User: The target is a DUF7673 family protein from an unclassified Thioalkalivibrio.

Target sequence: MNPATLEALNQLADAAESPTGQGRHVRLFLLGLFNGQEFPFDLTRLRVIDPDLQVAALRVLAFDMRSGTEIDHWISGGAERLARWVRLEIHSQP

Starting antibody Fv, with heavy (HC) and light (LC) chains each numbered sequentially: VH: EVQLLESGGDLIQPGGSLRLSCAASGVTDGLDNMSWVRQAPGKGLEWVSIIYVSGVTYYADSVKGRFTISRDNSKNTLYLQMHSLRAEDTAVYYCARYSIRRGMHVWGKGTTVTVSS VL: DIVMTQSPSFLSASVGDRVTITCRASQGRIIMVAWYQQKPGKAPKLLIQATDYLQSGVPSRFSGSGSGTEFTLTISSLQPEDFATYYCQQYFGKLRTFGQGTKVEIK

This is the structural model for those sequences.
Amino acid sequence: MNPATLEALNQLADAAESPTGQGRHVRLFLLGLFNGQEFPFDLTRLRVIDPDLQVAALRVLAFDMRSGTEIDHWISGGAERLARWVRLEIHSQP
Amino acid sequence: EVQLLESGGDLIQPGGSLRLSCAASGVTDGLDNMSWVRQAPGKGLEWVSIIYVSGVTYYADSVKGRFTISRDNSKNTLYLQMHSLRAEDTAVYYCARYSIRRGMHVWGKGTTVTVSS
Amino acid sequence: DIVMTQSPSFLSASVGDRVTITCRASQGRIIMVAWYQQKPGKAPKLLIQATDYLQSGVPSRFSGSGSGTEFTLTISSLQPEDFATYYCQQYFGKLRTFGQGTKVEIK
Repeated sequence: MNPATLEALNQLADAAESPTGQGRHVRLFLLGLFNGQEFPFDLTRLRVIDPDLQVAALRVLAFDMRSGTEIDHWISGGAERLARWVRLEIHSQP
Repeated sequence: EVQLLESGGDLIQPGGSLRLSCAASGVTDGLDNMSWVRQAPGKGLEWVSIIYVSGVTYYADSVKGRFTISRDNSKNTLYLQMHSLRAEDTAVYYCARYSIRRGMHVWGKGTTVTVSS
Repeated sequence: DIVMTQSPSFLSASVGDRVTITCRASQGRIIMVAWYQQKPGKAPKLLIQATDYLQSGVPSRFSGSGSGTEFTLTISSLQPEDFATYYCQQYFGKLRTFGQGTKVEIK
């Protein structure tokens, strides 16, 4: 993963920690990249996040389409961070 | 309210083929994601396969290439087609309904497959 | 594949005892763990998903915890109906793996 894409991924991961509506959209985007069968992602959520996050999301998506490596290998905090996000989404139901 | 009932278990010789069925009743939203889990006599649970609502499938390495999971949504029925059966495939086979939000929350009663000479 | 190893494999306990069952993963990167109860001749019953999320209808004496490679199921005060075999399962991702089971019997 090149430095610019890694920076974009870490920017998204940090935004995903926010308890805001934008944070949740970004969190669901990253969960969808990791496991779209479990967390299908509504692409229209990207319309309502900040422009710099939109650019970051497109950059990471383009990398992921060609990558043989799951994003938990690249995300700061790794699988533990993804696990916490899954629990947030399950426990916040509905 | 959703109930699952497996059928098709039998005594079969090594190298044989068998198809298991799992009929769902009380289903209002279709089958959802469905899984097969097996349990050899006196042994623990072993995950076998999953089919997602999307049609995407995954298999345990122990059965990959020999077993095929499929579904018929019009009949609310899940299938497991088994080929090249071996003694280690002897087990009770359970079907289970799965989602990330509910886990494997509904299980069938199981059907017994015995592979013996 | 990730191997899930339960400890102990067998446990003898009395009604009222606090029981802890441990499930350890052979590798890190475990995202989700579930716990199941199984009685002889019956299908497994889901108790806990997502490490600590108790299923509807499951008594509050059951709880789950853990992270990384080590996860636990705790029964705070064992009841007669709790004598069974318990399985952990890692899931989320492409593959699922059960632990070998822990049989809890009356002392």

Reply: All structures and binding effects here come from computational predictions, not measurements.

User: What happens with HC Y98A and LC F92H, one in each CDR3?

Reply: This mutant is a large predicted loss. In the starting design, HC Tyr98 hydrogen-bonds to target Glu38, while LC Phe92 nestles among target Phe34, Asn35, Glu38, Phe39 and Val86. Alanine cannot make that bond, and histidine is more polar than phenylalanine. Either could matter, but the mutant cannot be placed reliably, so its contacts are unknown.

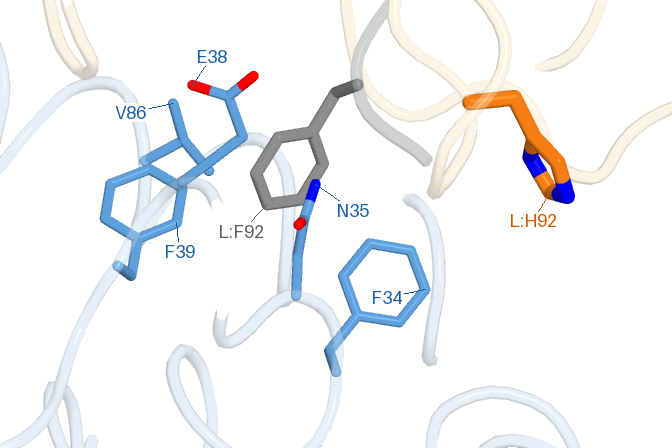
LC F92H (old side chain gray, new orange) with target Phe34, Asn35, Glu38, Phe39 and Val86 in blue. Each close-up shows one of several predicted models, with close polar atoms joined by dashes; some don't hold up in repeat predictions, and the text doesn't count them.

User: How about HC I100H in CDR-H3 with LC M32F in CDR-L1?

Reply: It is predicted to bind far more weakly, and no dependable complex emerges. HC Ile100 originally rests against target Glu38 and Phe39, and LC Met32 against target Val86. Rigid rings may fit poorly where those aliphatic side chains sit, though the two effects cannot be separated.

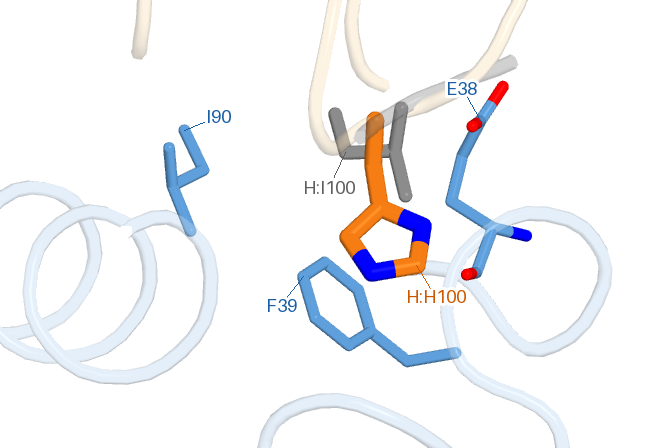
HC I100H with target Glu38, Phe39 and Ile90.

User: And HC S54T with LC D52A, in the CDR2 loops?

Reply: Predicted binding is essentially unchanged. Threonine keeps serine's hydrogen bond to target Gln37 and adds some packing. LC Asp52 only grazes target Arg87 and His91, so alanine, which makes no lasting contact, gives up little. The starting sequence remains the working design.

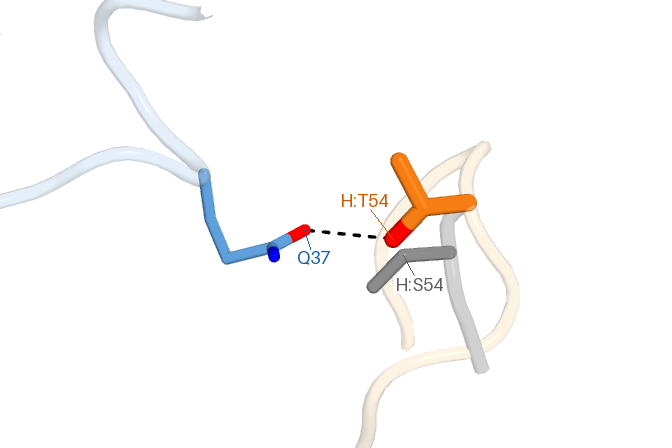
HC S54T beside target Gln37.

User: What do HC Y52R and Y98V do?

Reply: They make a much poorer predicted binder, with no trustworthy placement on the target. Both tyrosines lean on target Glu38 and hydrogen-bond to it, and HC Tyr52 also covers target Gln37. Arginine could in principle pair with glutamate, but apparently cannot make up for the two missing rings.

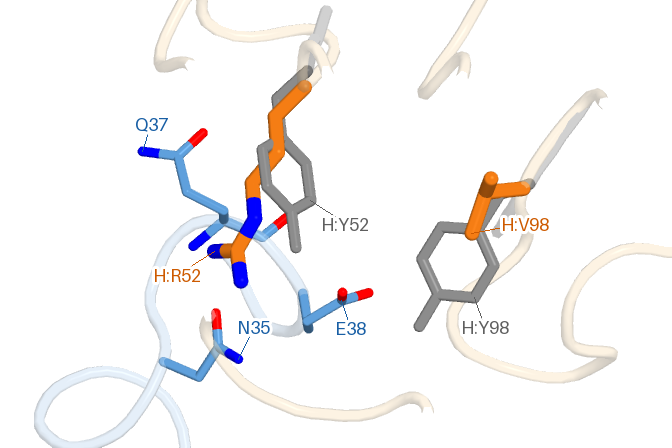
HC Y52R and Y98V, overlaid on the earlier pose, with target Asn35, Gln37 and Glu38.

User: What about LC M32L with LC D52Q?

Reply: This is a predicted gain. Leucine retains methionine's contact with target Val86. Glutamine packs against target Arg87, which aspartate only brushed, and neighboring LC Tyr53 now reaches that arginine too. Closer packing along this target helix may explain the gain, although neither mutation is isolated. Both enter the working design.

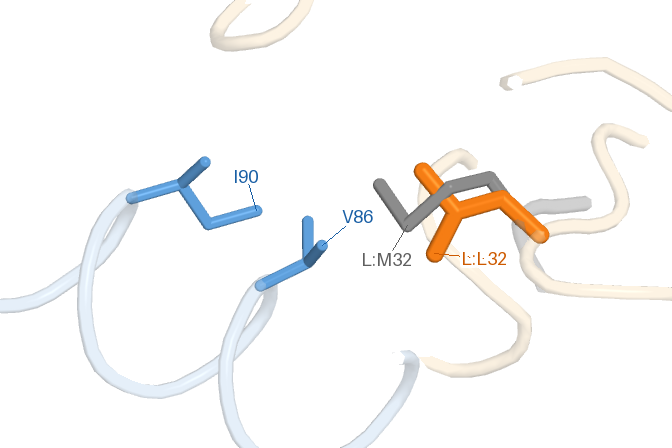
LC M32L with target Val86 and Ile90.

User: From there, what do HC N33Y in CDR-H1 and HC S54Y give?

Reply: A predicted loss. HC Tyr33 finds a hydrogen bond to the backbone of target Gln37, where asparagine had no stable contact. However, HC Tyr54 loses serine's bond to the same residue and hardly reaches it. The trade seems unfavorable, perhaps because a small hydroxyl side chain suits HC 54.

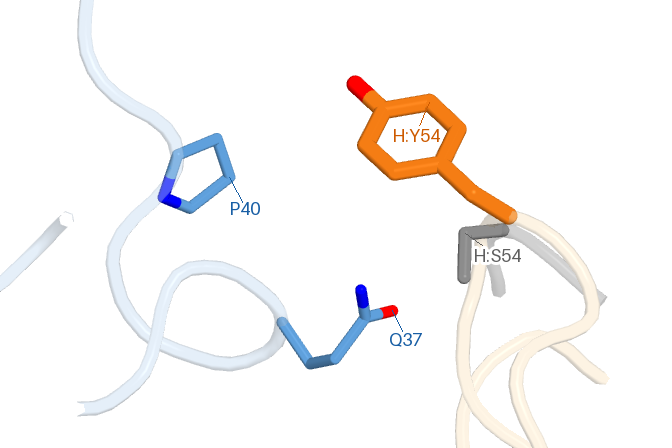
HC S54Y with target Gln37 and Pro40.

User: How do LC I30F and I31V, neighbors in CDR-L1, fare?

Reply: The mutant is predicted to bind more weakly. LC Ile31 fills a hydrophobic patch formed by target Phe34, Ala79, Leu82 and Ala83, whereas valine, one carbon smaller, merely skims Ala83. LC Phe30 loses isoleucine's faint touch on target Ala79, and CDR-H3 loses contacts with target Val86 and Ile90. Underfilling the patch is a plausible cause.

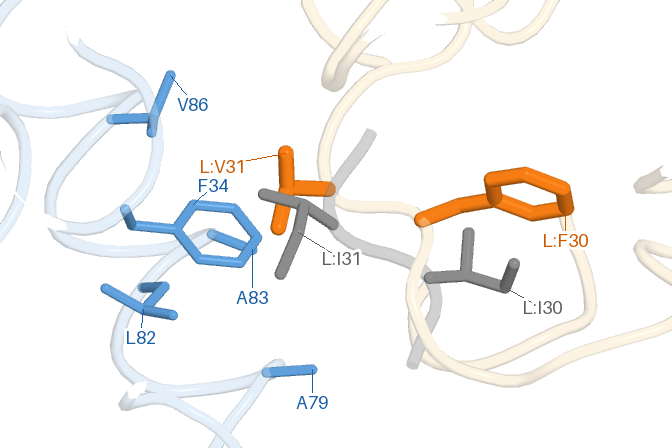
LC I30F and I31V with target Phe34, Ala79, Leu82, Ala83 and Val86.

User: What follows from HC Y52N plus LC R29S?

Reply: A large predicted loss, with no reliable binding geometry. Asparagine lacks the ring that HC Tyr52 lays over target Gln37 and Glu38. In CDR-L1, LC Arg29 forms a salt bridge with target Asp72 and a hydrogen bond with target His73, and serine has neither its charge nor its reach. Two separate anchors probably weaken at once.

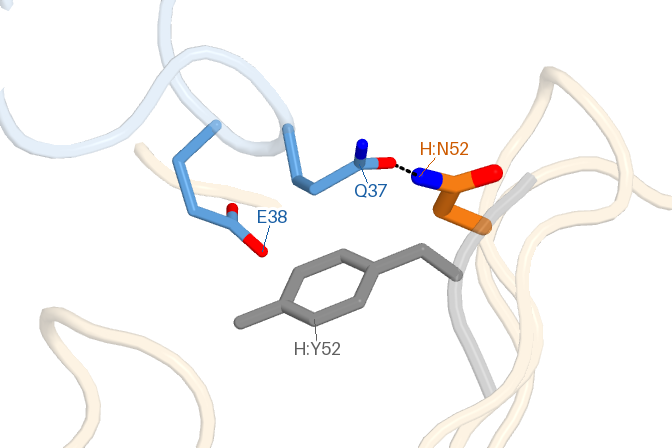
HC Y52N with target Gln37 and Glu38.

User: And HC Y98D with LC Y53F?

Reply: That gives a poorer predicted binder. HC Asp98 loses tyrosine's hold on target Glu38, and the like charges may repel. HC Ile100 gains a backbone bond to that glutamate but leaves target Val86, while HC Arg101 loses its bonds to the backbone of target Glu89 and Ile90. LC Phe53 changes less, keeping target Arg87 and Ile90 but dropping His91.

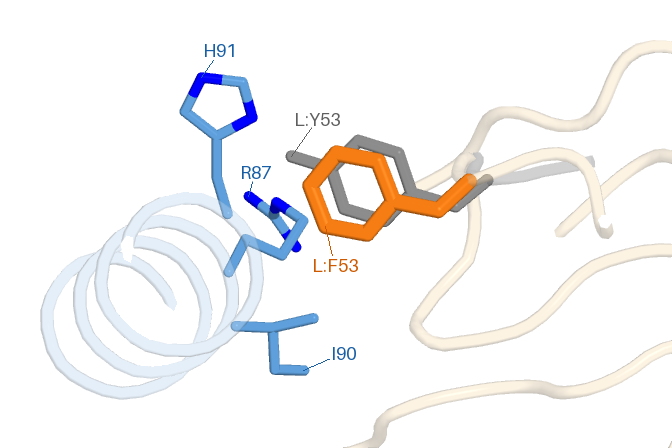
LC Y53F with target Arg87, Ile90 and His91.

User: What about LC F92L and G93K in CDR-L3?

Reply: Predicted binding stays about level. Leucine still packs against target Phe34, Glu38 and Val86 and makes a backbone hydrogen bond to Asn35, but loses Phe39. Lysine, replacing a glycine with little contact, lies against target Phe34 and forms a salt bridge with target Asp72. These changes may offset each other, and neither is kept.

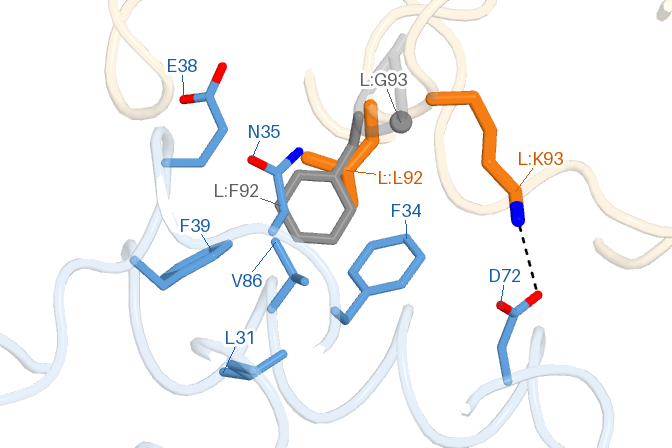
LC F92L and G93K with target residues including Phe34, Asn35, Phe39 and Asp72.

User: How does LC R29Y with LC F92I compare?

Reply: It is predicted to bind more weakly. Tyrosine exchanges arginine's polar bonds with target Asp72 and His73 for packing against Ala79. Isoleucine holds only target Phe34 and a backbone bond to Asn35, and HC Ile100 slips off target Val86. Both the lost charge pair and the reduced hydrophobic coverage could contribute.

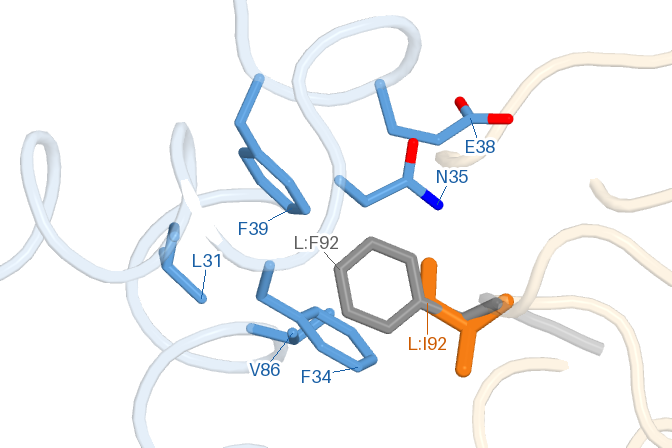
LC F92I with target residues including Phe34, Asn35, Phe39 and Val86.

User: And LC Y53Q with LC G93Y?

Reply: There is no appreciable predicted change. Glutamine gives up tyrosine's packing against target Arg87, Ile90 and His91, only brushing the latter two, while LC Tyr93 settles against target Phe34. Either the new contact compensates or the ring at LC 53 contributes little. The working design stays as it is.

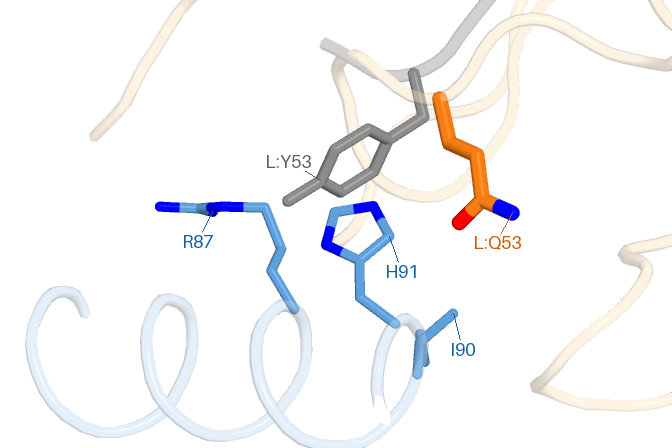
LC Y53Q with target Arg87, Ile90 and His91.

User: What happens with HC Y52V and LC L32A?

Reply: The mutant is a far poorer predicted binder and has no convincing docked arrangement. Valine cannot reproduce tyrosine's hydrogen bond to target Glu38, and alanine is probably too short to replace leucine against target Val86. All three mutants lacking HC Tyr52 fare this badly, which suggests an anchor, though each carries a second mutation.

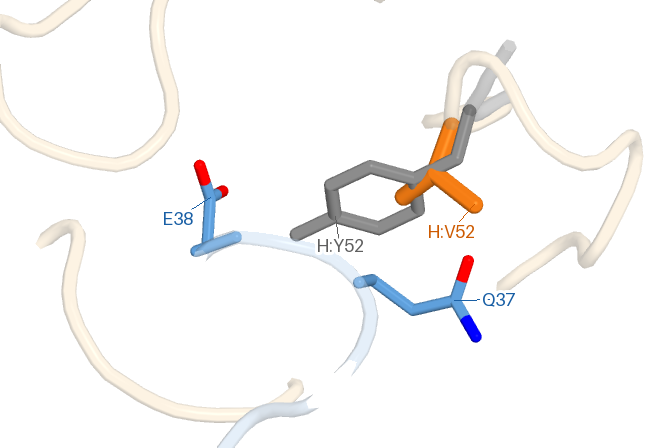
HC Y52V, overlaid on the earlier pose, with target Gln37 and Glu38.

User: What if LC F92L is paired with HC Y98N?

Reply: The result is a predicted loss. Asparagine fails to hold target Glu38 as tyrosine does, and leucine covers only target Phe34 and Val86. In CDR-L2, LC Gln52 and Tyr53 leave target Arg87 as LC Ala50 meets target Ile90. Leucine is tolerated alongside LC Lys93, which points toward HC Y98N, but that lysine may be masking a cost.

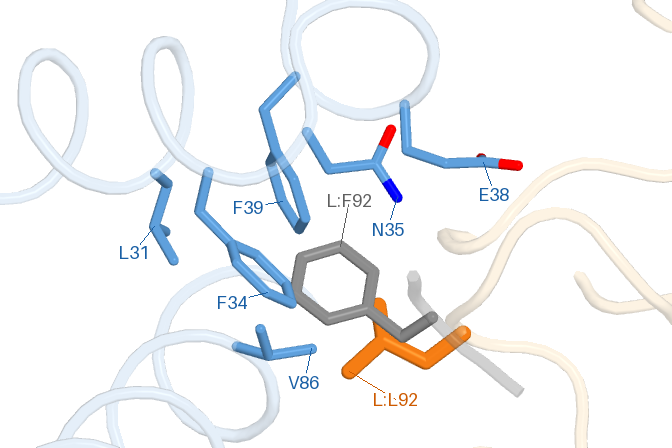
LC F92L with target residues including Phe34, Glu38, Phe39 and Val86.

User: How about LC I30V with LC Y53R?

Reply: This mutant is predicted to bind more tightly. The contacts do not explain why: valine grazes target Ala79 just as isoleucine does, and arginine keeps only Ile90 of tyrosine's target partners, losing Arg87 and His91. Neither mutation can take sole credit, and both join the working design.

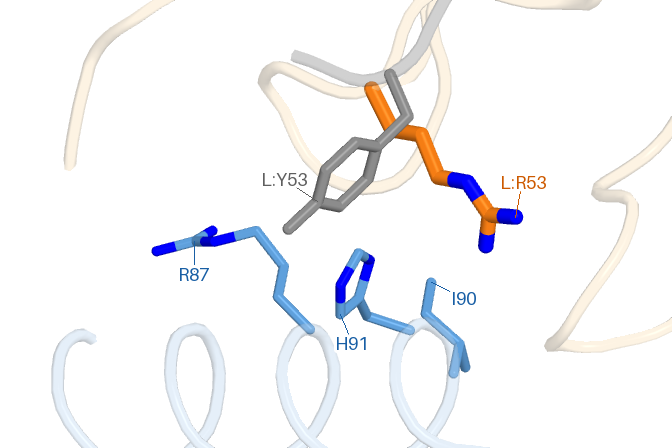
LC Y53R with target Arg87, Ile90 and His91.

User: What do LC A50S and T51V do in CDR-L2?

Reply: They bring a large predicted loss. LC Ala50 sits against target Arg87 with a backbone hydrogen bond, whereas serine makes only glancing contacts. Valine loses threonine's light touch on that arginine. Elsewhere, LC Ile31 trades target Phe34 for Val86, LC Leu32 leaves target Ala83, and HC Ile100 leaves target Val86. Small changes here seem to shift how several loops sit.

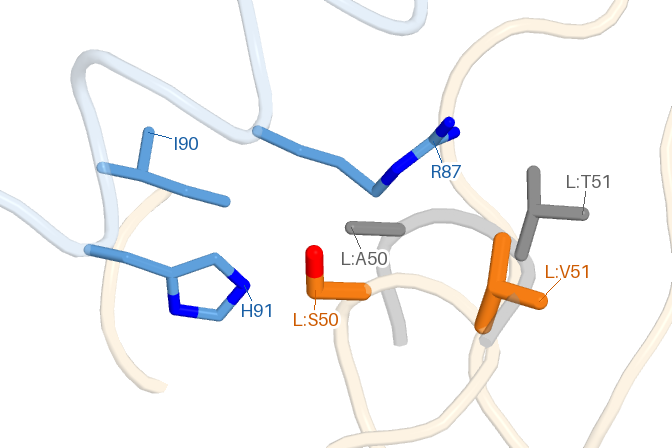
LC A50S and T51V with target Arg87, Ile90 and His91.

User: And HC V56T in CDR-H2 with LC T51D?

Reply: It is predicted to bind much more weakly. HC Thr56 keeps valine's packing and adds a hydrogen bond to target Gln37, while LC Asp51 meets target Ile90 instead of skimming Arg87. HC Arg101 swaps a bond to the target backbone at Glu89 for one at Pro94, and LC Arg53 gains one at target His91. However, HC Ile100 loses target Val86 and LC Ile31 loses target Leu82, so the added bonds may not repay the lost hydrophobic packing.

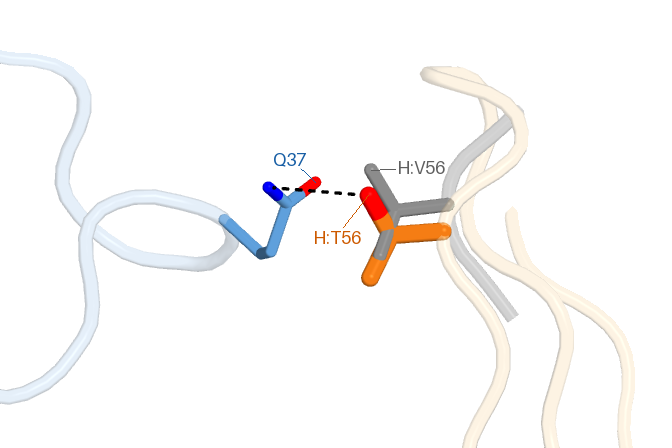
HC V56T beside target Gln37.

User: What about HC S54W with LC A50D?

Reply: That is a much poorer predicted binder. Tryptophan replaces serine's hydrogen bond with packing against target Gln37 and Pro40. Aspartate exchanges alanine's backbone bond for a salt bridge to target Arg87 and a hydrogen bond to His91. Meanwhile, HC Ile100, LC Leu32 and LC Gln52 lose target Val86, Ala83 and Arg87, respectively. The first two losses also accompany LC Ser50, hinting that anything larger than alanine disturbs the fit.

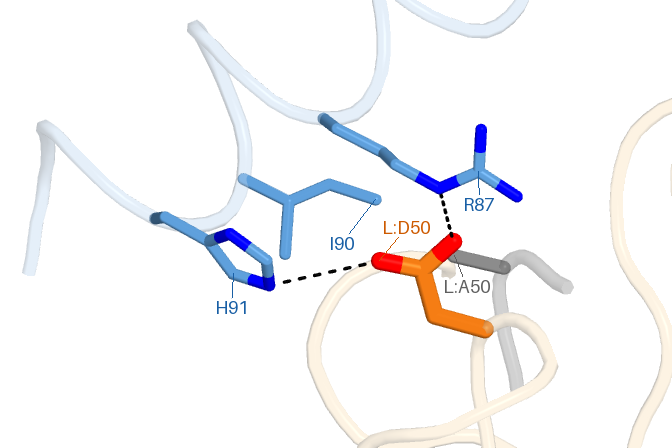
LC A50D with target Arg87, Ile90 and His91.

User: Which design comes out best, and what does this target want?

Reply: The best carries LC I30V, M32L, D52Q and Y53R. It is a far better predicted binder than the start, with moderate confidence in the modelled interface.

Final sequence: VH: EVQLLESGGDLIQPGGSLRLSCAASGVTDGLDNMSWVRQAPGKGLEWVSIIYVSGVTYYADSVKGRFTISRDNSKNTLYLQMHSLRAEDTAVYYCARYSIRRGMHVWGKGTTVTVSS VL: DIVMTQSPSFLSASVGDRVTITCRASQGRVILVAWYQQKPGKAPKLLIQATQRLQSGVPSRFSGSGSGTEFTLTISSLQPEDFATYYCQQYFGKLRTFGQGTKVEIK

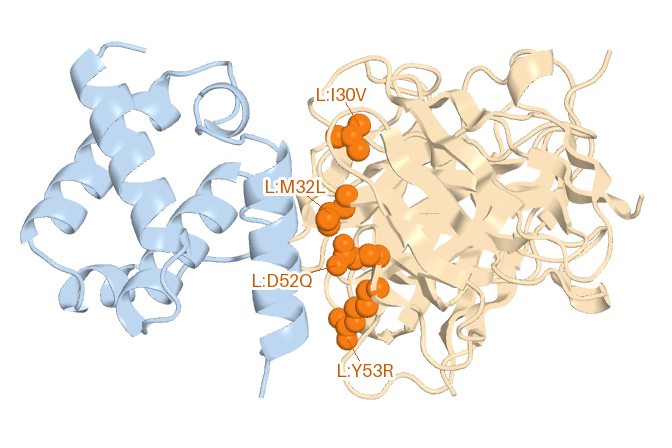
The final complex, with the target pale blue, the binder pale orange and the side chains that differ from the start as orange spheres.

At the target's Gln37 and Glu38 loop, the predictions favor tyrosines at HC 52 and 98, combining packing with hydrogen bonds, and a small hydroxyl side chain at HC 54. Basic LC Arg96, Arg29 and Lys94 pair with target Glu38, Asp72 and Glu70, respectively, while HC Arg101 bonds to the target backbone at Glu89 and Ile90.

Across the hydrophobic surface around target Phe34, Ala83 and Val86, they favor aliphatic LC Ile31, LC Leu32 and HC Ile100 alongside aromatic LC Phe92. Near target Arg87, they favor keeping LC Ala50 and Thr51, with glutamine at LC 52, whereas LC 53 need not be aromatic.

They disfavor replacing the two HC tyrosines, shrinking LC Ile31, enlarging LC Ala50, or adding polar bonds at the expense of packing. Because every mutant carries two mutations, these single-position preferences remain inferences.